# Antibody Fv variants against molybdopterin converting factor subunit 1

The target was bacterial molybdopterin converting factor subunit 1.

Target sequence: MKTVTIRYFAVLRERRGLAVEQKTTSCETVRELVDTLIAEHRLGLPSALIRVAIDHEFVDPADPLQEGSELVLIPPVAGG

Starting Fv sequence: VH: QVQLQESGPGLVKPSQTLSLTCSFSGFSVSTELQEWGWIRQPSGKGLEWLAYILNPEIPEYNPSLKSRLTISKDTSKNQVSLKITSVTAADTAVYFCARGGSGTFDYWGQGTLVTVSS VL: DIQMTQSTSSLSASVGDRVTITCRASQRVGNYLAWYQQKPGKAVKLLIYYANKLGSGVPSRFSGSGSGTDYTLTISSLQQEDFATYFCQQDRYFPPTFGQGTKLEIK

Predicted complex (target, then binder):
Amino acid sequence: MKTVTIRYFAVLRERRGLAVEQKTTSCETVRELVDTLIAEHRLGLPSALIRVAIDHEFVDPADPLQEGSELVLIPPVAGG
Amino acid sequence: QVQLQESGPGLVKPSQTLSLTCSFSGFSVSTELQEWGWIRQPSGKGLEWLAYILNPEIPEYNPSLKSRLTISKDTSKNQVSLKITSVTAADTAVYFCARGGSGTFDYWGQGTLVTVSS
Amino acid sequence: DIQMTQSTSSLSASVGDRVTITCRASQRVGNYLAWYQQKPGKAVKLLIYYANKLGSGVPSRFSGSGSGTDYTLTISSLQQEDFATYFCQQDRYFPPTFGQGTKLEIK
């Protein structure tokens, strides 16, 4: 089990109903976590459209999920 | 060392557009996934968050002001700008730019006063 | 929006005093609470983030506590340079919102 922080932007934040939370999870990869969050909170986007940043850098969805990391979930942005 | 410097017009007439610029030194805006924001403080009052931009592409605005705000970033000038349209006396304030991280604002400029007056 | 209430607008104290400043959120914000110090004519400084963690270069006489809705900033032994206005801020919910401020004045 890992405890991570999840920060939501734009439509993801609106659909989640908060900007940031902690989650304890058994997920092993970034992709697994994102898929879990979409299903649990009905975020309404396929995970392929959501970019994830850790430590101010975009990460690969296959990257391992690390204890104590802060994941920033970034949806596609329409102009304006 | 990181420094932020606001630049603004000082005085703006009602109904005009207020334009503010924040210049950075000590790091490059184009190389970081950071929140760059604007906060204002009317005289004798509290702080009001206005907007931030997640570098380089996601603007977010205070919902109460969203229709009047535009935030943008110019990586070639290492600057972030804010425009506020249709200003009134209620927009008179000290305007701060700030860098965000982990949901807080860890570096602030010294602020620039903007007065909206005929 | 989440309302952040600092019930005391002004507080008088002497150098050496232990000072406590309070902040209440209109709903639970967990540890997503920060404290800032503002002095006239100077950049605002982040003192405390994540409810109880010291910002960079902040003296250890500052501490934060609380979770949920009720939070405190404590200055264990007040110094001359600590006379300032102090603001709390939450970022659990959008938009980020600030308290009205507590001005700490010399007695």
């Amino acid at each position: 089990m890992k405890t991570v922080t999840i920060r939501y932007f734009a439509v993801l934040r609106e659909r989640r109903g908060l900007a940031v939370e902690q989650k304890t999870t058994s997920c092993e990869t970034v992709r697994e976590l994102v898929d879990t969050l979409i299903a649990e909170h009905r975020l309404g986007l396929p995970s392929a459209l959501i970019r994830v940043a850790i430590d101010h850098e975009f990460v690969d969805p296959a990257d391992p999920l690390q204890e104590g990391s802060e994941l920033v979930l970034i949806p596609p942005v329409a102009g304006g | 060392q990181v420094q932020l410097q606001e630049s603004g017009p000082g005085l703006v007439k009602p109904s005009q557009t207020l334009s503010l610029t924040c210049s950075f030194s000590g790091f490059s805006v184009s190389t970081e996934l950071q929140e760059w924001g604007w906060i204002r403080q009317p005289s004798g009052k509290g702080l009001e968050w206005l907007a931030y931009i997640l570098n380089p592409e996601i603007p977010e605005y205070n919902p109460s002001l969203k229709s009047r705000l535009t935030i943008s970033k110019d990586t070639s000038k290492n600057q972030v700008s804010l425009k506020i349209t249709s200003v009134t006396a209620a927009d008179t304030a000290v305007y701060f730019c700030a860098r965000g991280g982990s949901g807080t604002f860890d570096y602030w400029g010294q602020g620039t006063l903007v007065t909206v007056s005929s | 929006d989440i309302q952040m209430t600092q019930s005391t607008s002004s507080l008088s104290a002497s150098v050496g005093d232990r000072v406590t400043i309070t902040c209440r959120a209109s709903q639970r914000v967990g540890n997503y609470l920060a404290w800032y110090q503002q002095k006239p004519g100077k950049a605002v400084k982040l003192l405390i983030y994540y409810a109880n963690k010291l910002g960079s270069g902040v003296p250890s006489r500052f501490s934060g506590s609380g979770s949920g809705t009720d939070y405190t900033l404590t200055i264990s032994s007040l110094q001359q340079e600590d006379f300032a206005t102090y603001f709390c801020q939450q970022d659990r919910y959008f938009p980020p919102t600030f308290g009205q401020g507590t001005k700490l004045e010399i007695k």

Every structure and every effect on binding described here was computed rather than measured.

## Heavy-chain loops near target Glu57, Arg13, Ile74 and Arg7

Heavy-chain E32K (numbered sequentially along each chain) was predicted to boost binding and became the running best. Glu32 had made no stable contact, whereas the lysine lay against target His56 and formed a salt bridge with target Glu57. A positive charge probably suited this acidic neighbor better than a negative one.

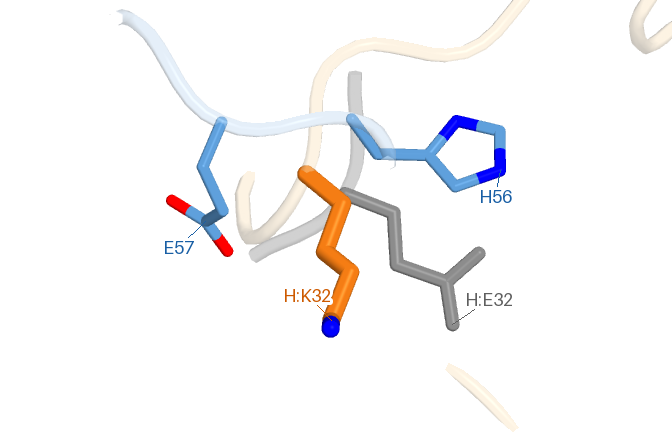
Heavy-chain E32K is shown with the old side chain in gray, the new one in orange, and target His56 and Glu57 in blue. These views use one predicted model apiece and draw its polar contacts as dashes; the text goes by what most predictions agree on, which may be fewer bonds.

Heavy-chain E60K scored far below the running best. Glu60 had accepted a hydrogen bond from the backbone of target Ala10 and paired with target Arg13. Lysine can do neither and would be expected to repel the arginine, although the mutant could not be placed reliably on the target.

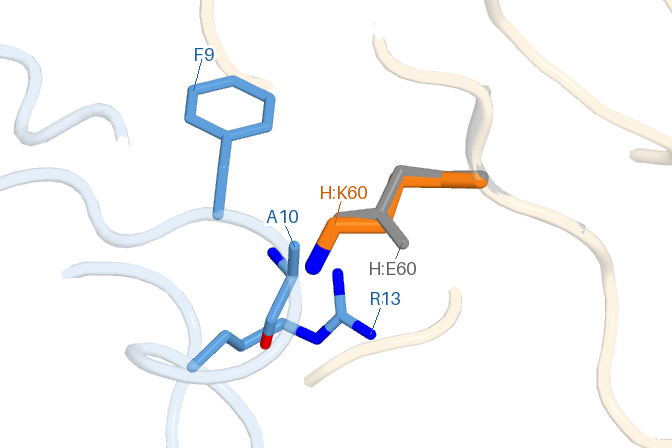
Heavy-chain E60K is overlaid on the earlier pose beside target Phe9, Ala10 and Arg13.

Heavy-chain I58D was computed to be strongly unfavorable. The isoleucine had rested on target Ile74 and Val77, while the aspartate only grazed target Ala10. A short, charged side chain was probably a poor partner for that nonpolar patch.

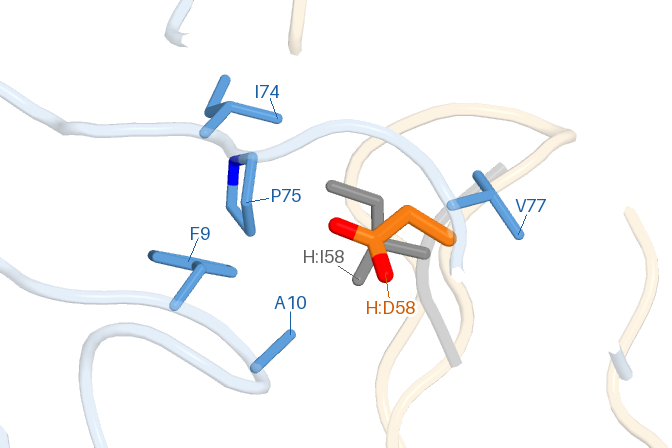
Heavy-chain I58D appears with target Ala10, Ile74 and Val77.

Heavy-chain Q34N + E60D underperformed in silico. Position 34 brushed target His56 both before and after. Asp60 kept the salt bridge to target Arg13 but lost the hydrogen bond to the Ala10 backbone, suggesting that reach mattered as well as charge, though neither substitution was tested alone.

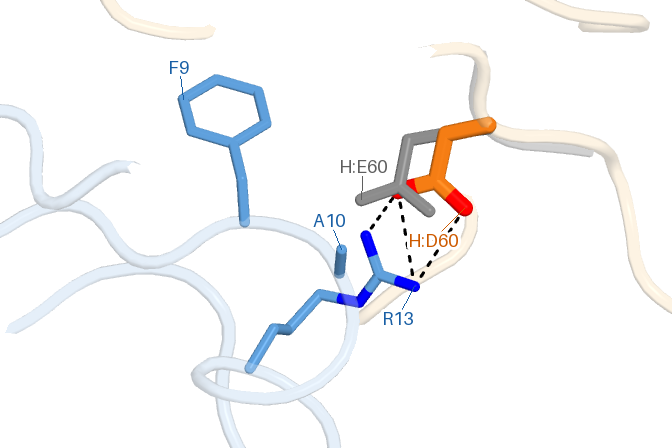
Heavy-chain E60D is drawn beside target Phe9, Ala10 and Arg13.

Heavy-chain G103R was predicted to diminish binding sharply. Glycine had only skimmed target Arg7, and the new arginine put a second positive charge close to it, so repulsion was a likely cause. Nearby, heavy-chain Ser102 gained packing against Arg7, while farther off heavy-chain Ile58 lost its packing against target Ile74.

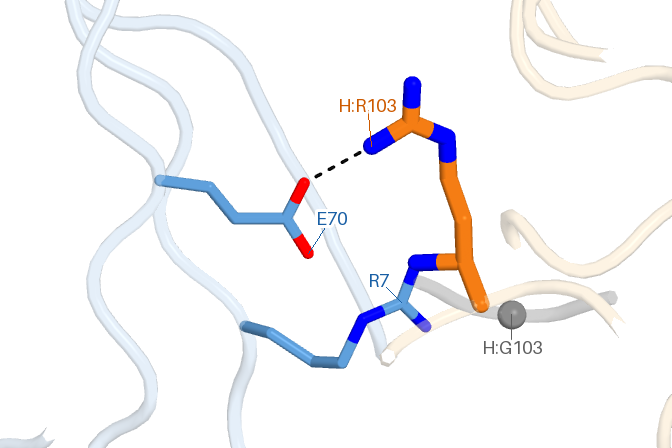
Heavy-chain G103R is shown with target Arg7 and Glu70.

Heavy-chain L54D + I58D scored far below the running best. Leu54 had covered target Phe9 and Ile74, and Ile58 had covered target Ile74 and Val77. The mutant had no dependable binding pose, consistent with the cost of bringing two carboxylates onto a hydrophobic surface.

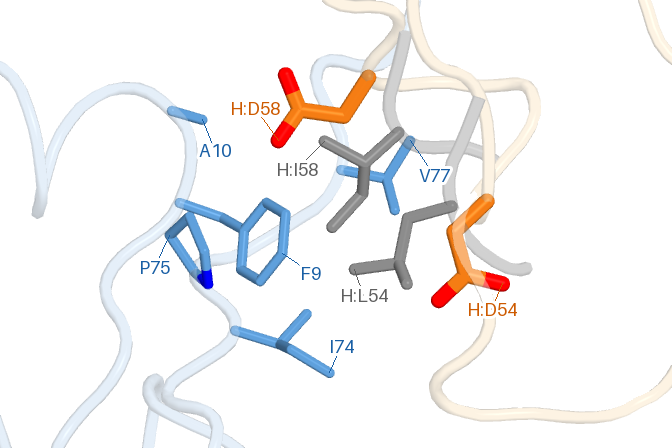
Heavy-chain L54D + I58D is overlaid on the earlier pose near target Phe9, Ile74 and Val77.

## The target's Val20 strand and Phe9 patch

Light-chain Y32F + D91Y outperformed the running best in silico, and both substitutions were carried forward. Phe32 kept the tyrosine's contact with target Val20 and added Glu21. Tyr91 gave up the aspartate's salt bridge to target Arg7 and only grazed Ala19 and Val20. However, heavy-chain Glu35 now paired with Arg7, which may have made up for that loss. Light-chain Arg92 also gained a backbone hydrogen bond to target Val20, while heavy-chain Ser102 lost its own to Arg7. Neither substitution could be credited alone.

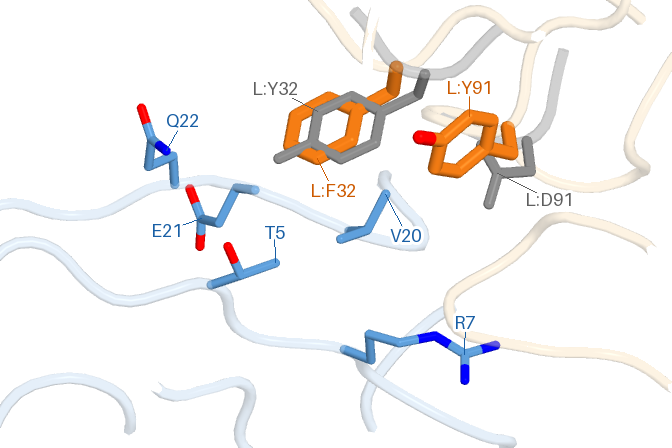
Light-chain Y32F + D91Y appears with target Arg7, Val20 and Glu21.

Heavy-chain L54M + light-chain Y93N was computed to be unfavorable. Methionine retained the leucine's contacts with target Phe9 and Ile74. Asn93 lost the tyrosine's packing against target Leu18 and made only glancing contact with Gly17 and Ala19. The missing ring was the more visible explanation, but the methionine may have contributed.

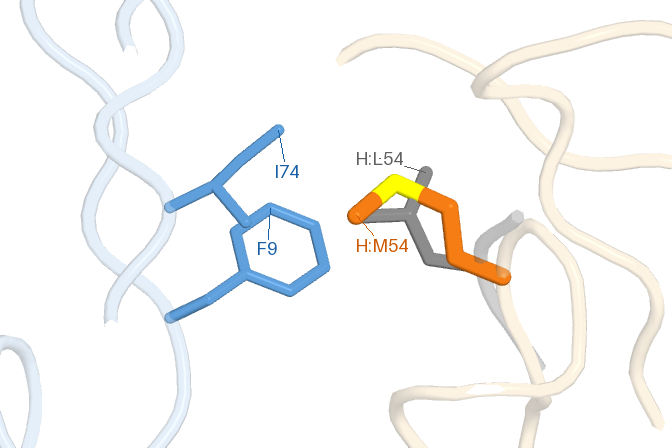
Heavy-chain L54M is drawn with target Phe9 and Ile74.

Heavy-chain L54T scored below the running best. The smaller, more polar threonine still met target Phe9 but no longer packed against Ile74. Added contacts from heavy-chain Leu33 to target Val72 and from heavy-chain Lys32 to target Glu57 evidently did not compensate. The Lys32 salt bridge came and went between models.

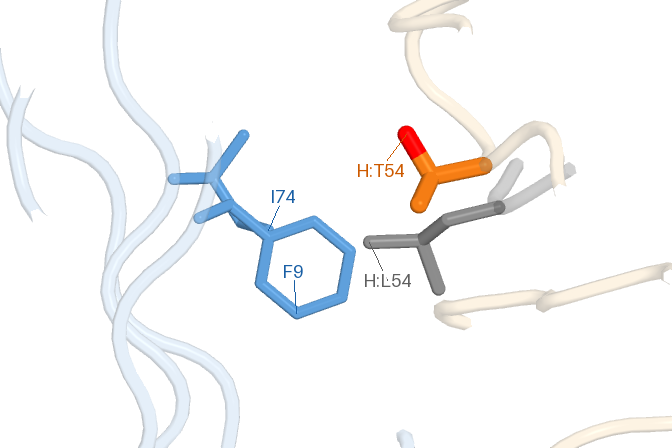
Heavy-chain L54T is shown beside target Phe9 and Ile74.

Heavy-chain L54D, on its own, was predicted to diminish binding greatly. Like threonine, aspartate kept target Phe9 and lost Ile74, with similar gains elsewhere. The larger penalty probably reflected the cost of stripping water from a charged group at a nonpolar site.

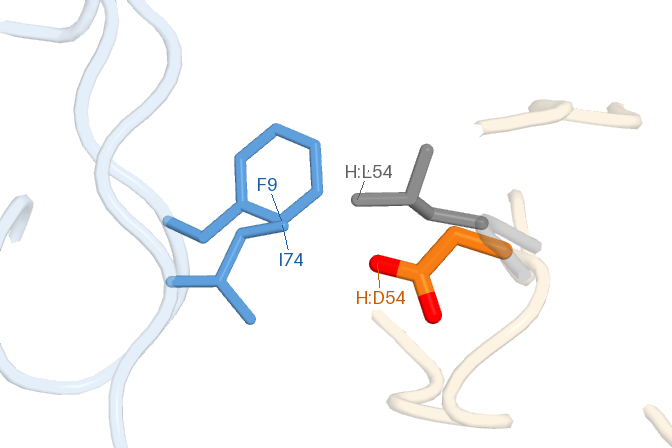
Heavy-chain L54D appears next to target Phe9 and Ile74.

## The rim and the surroundings of target Arg7

Heavy-chain T31N scored about level with the running best and was not kept. Threonine had only brushed target Glu57, and asparagine made no consistent contact, so there was apparently little to lose.

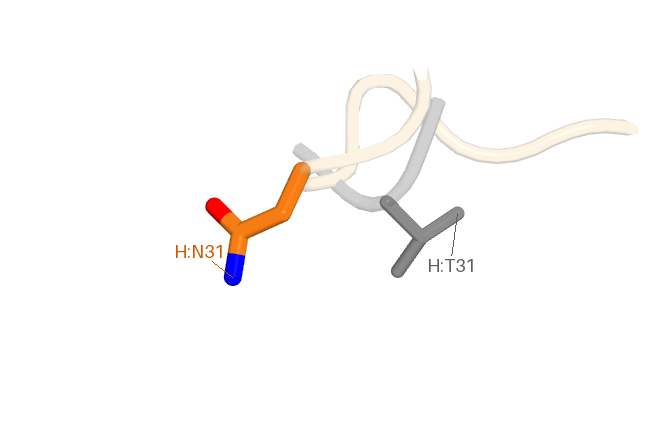
Heavy-chain T31N is shown with no target residue close enough to draw.

Heavy-chain I58K + light-chain Y50N underperformed in silico. In the running best, Ile58 sat only loosely by target Ala10, Ile74 and Val77, and lysine was similarly loose along Ile74 to Val77. Asn50 lost the tyrosine's hydrogen bond to target Gln22. Either that loss or the charge near a nonpolar stretch could have outweighed the return of the salt bridge from heavy-chain Lys32 to target Glu57.

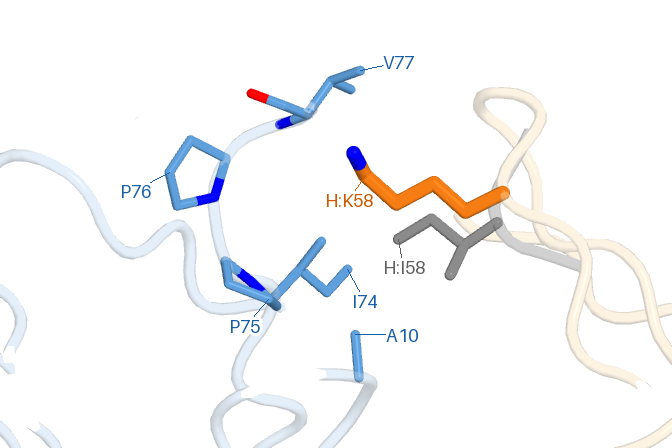
Heavy-chain I58K is drawn with target Ile74, Pro75, Pro76 and Val77.

Heavy-chain K32I + L54D was computed to be highly unfavorable. Where Lys32 had leaned on target His56 alone, Ile32 contacted His56, Glu57 and Phe58 and made a backbone hydrogen bond to His56. Among other shifts, neighboring heavy-chain Leu33 lost its bond to His56 and its packing against Phe58. Asp54 again lost target Ile74, and because L54D alone had carried a large penalty, the value of Ile32 remained unclear.

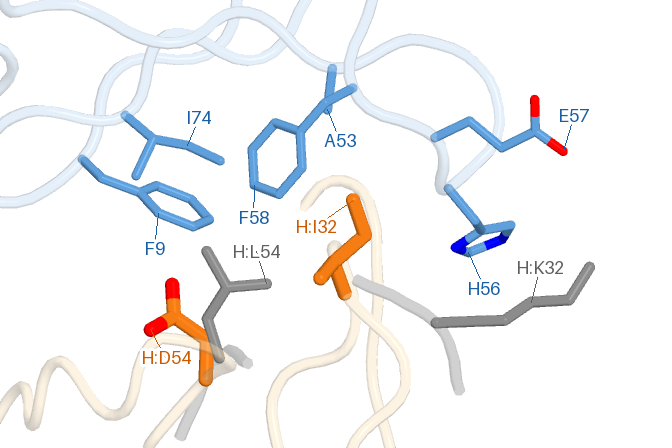
Heavy-chain K32I + L54D appears with target Phe9, His56, Glu57, Phe58 and Ile74.

Heavy-chain E35D + light-chain F32Y scored far below the running best. The shorter Asp35 still paired with target Arg7 but no longer lay against Phe9. Tyr32 kept its contacts with target Val20 and Glu21 and added a hydrogen bond to the Gln22 backbone, while light-chain Arg92 lost its backbone bond to Val20. These modest changes did not fully explain so large a drop.

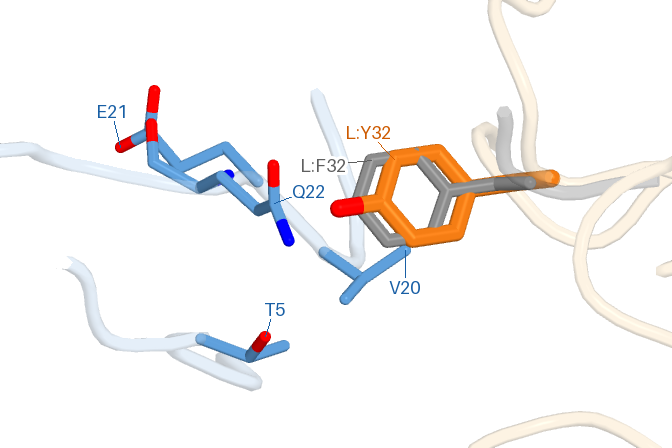
Light-chain F32Y is shown with target Thr5, Val20, Glu21 and Gln22.

Heavy-chain G103D left predicted binding essentially unchanged and was not adopted. Unlike glycine, aspartate packed against target Arg7 and formed a salt bridge with it, but it also sat near the like charge of target Glu70. Heavy-chain Ser102 traded its hydrogen bond to Glu70 for one to Arg7. The gains and costs may have cancelled.

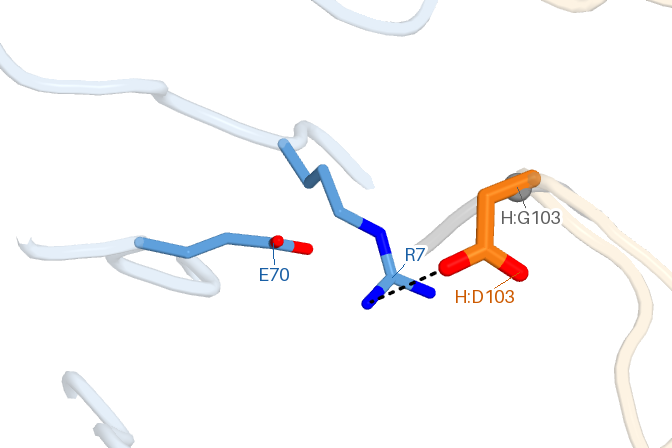
Heavy-chain G103D is drawn beside target Arg7 and Glu70.

## Heavy-chain CDR-H2 and light-chain CDR-L3

Heavy-chain E60I + light-chain F94W underperformed by a wide margin in silico. Both original residues had engaged target Arg13, Glu60 by charge and Phe94 by packing, and the mutant could not be positioned with confidence. Isoleucine cannot replace the glutamate's bonds to target Arg13 and Ala10, which fitted the earlier results at position 60, but the bulkier tryptophan may also have interfered.

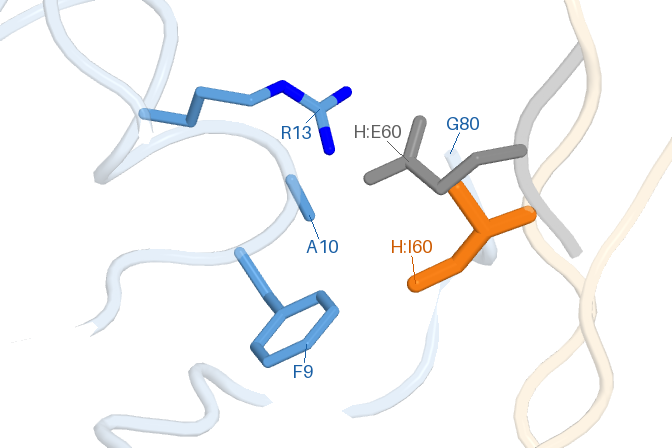
Heavy-chain E60I is shown near target Phe9, Ala10 and Arg13.

Heavy-chain L54Y + light-chain R92Y was predicted to boost binding, and this mutant became the running best. Tyr54 kept target Phe9 and Ile74 and also reached Val72. Arg92 had contributed backbone hydrogen bonds to target Ala19 and Val20, whereas Tyr92 kept only the first but laid its side chain against Leu18, Val20 and Glu21. Light-chain Tyr50 gained packing against target Gln22, while heavy-chain Leu33 and Glu35 lost theirs against target Ile74 and Phe9, respectively. Broader aromatic coverage plausibly explained the gain, though each tyrosine's share was unknown.

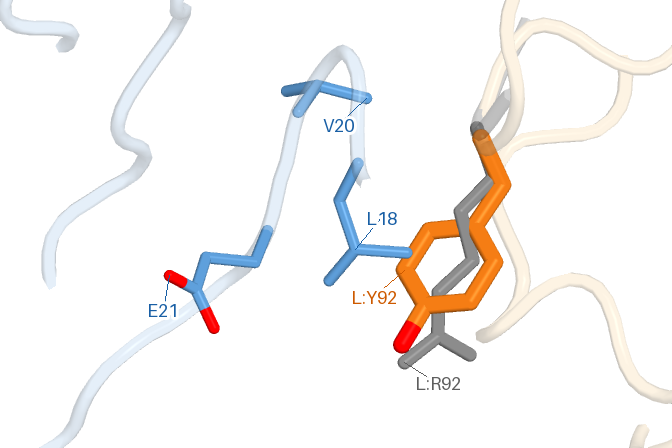
Light-chain R92Y appears with target Leu18, Val20 and Glu21.

Heavy-chain Y54L + light-chain Y93P scored far below the new running best. Returning to leucine gave up target Val72, and Pro93 lost the tyrosine's contact with target Leu18. Adjacent light-chain Tyr92 also lost its packing against target Glu21, so proline's restricted backbone may have disturbed the loop. The effects of the two substitutions could not be separated.

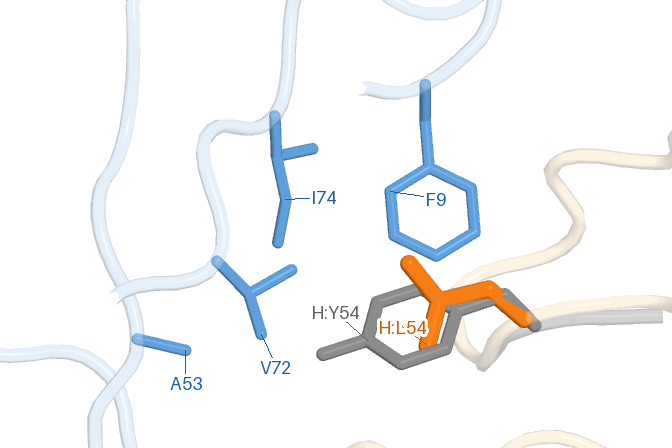
Heavy-chain Y54L is drawn with target Phe9, Val72 and Ile74.

## The whole interface

The best design overall carried heavy-chain E32K + L54Y and light-chain Y32F + D91Y + R92Y, and it scored far above the start in silico.

Final Fv sequence: VH: QVQLQESGPGLVKPSQTLSLTCSFSGFSVSTKLQEWGWIRQPSGKGLEWLAYIYNPEIPEYNPSLKSRLTISKDTSKNQVSLKITSVTAADTAVYFCARGGSGTFDYWGQGTLVTVSS VL: DIQMTQSTSSLSASVGDRVTITCRASQRVGNFLAWYQQKPGKAVKLLIYYANKLGSGVPSRFSGSGSGTDYTLTISSLQQEDFATYFCQQYYYFPPTFGQGTKLEIK

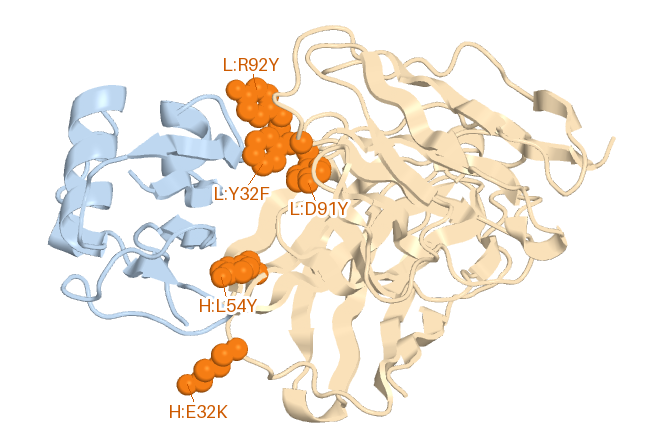
The final complex is shown with the target in pale blue, the binder in pale orange, and side chains that differ from the start as orange spheres.

The predictions favored large, uncharged side chains over two nonpolar areas of the target. On the patch formed by Phe9, Val72, Ile74 and Val77, these were heavy-chain Tyr52, Tyr54 and Ile58, with heavy-chain Leu33 alongside on target Ala53 and His56 to Phe58. Around target Leu18 and Val20, they were light-chain Phe32, Tyr92 and Tyr93, although the evidence for those positions came from paired substitutions.

Among polar contacts, the predictions favored glutamate at heavy-chain position 60, long enough to reach both target Arg13 and the Ala10 backbone, with light-chain Phe94 against the same arginine. The best design also paired heavy-chain Glu35 with target Arg7 and made hydrogen bonds from heavy-chain Ser102 to target Glu70 and from light-chain Tyr50 to target Gln22. Lysine was preferred to glutamate at heavy-chain position 32, even though its contacts did not persist in every model.

The predictions argued against aspartate at heavy-chain positions 54 and 58, threonine at 54, and positive charge at heavy-chain positions 60 and 103, which faced target arginines. Mutants that shortened heavy-chain Glu35 or Glu60, or removed the ring of light-chain Tyr50 or Tyr93, also scored lower, though always alongside a second substitution.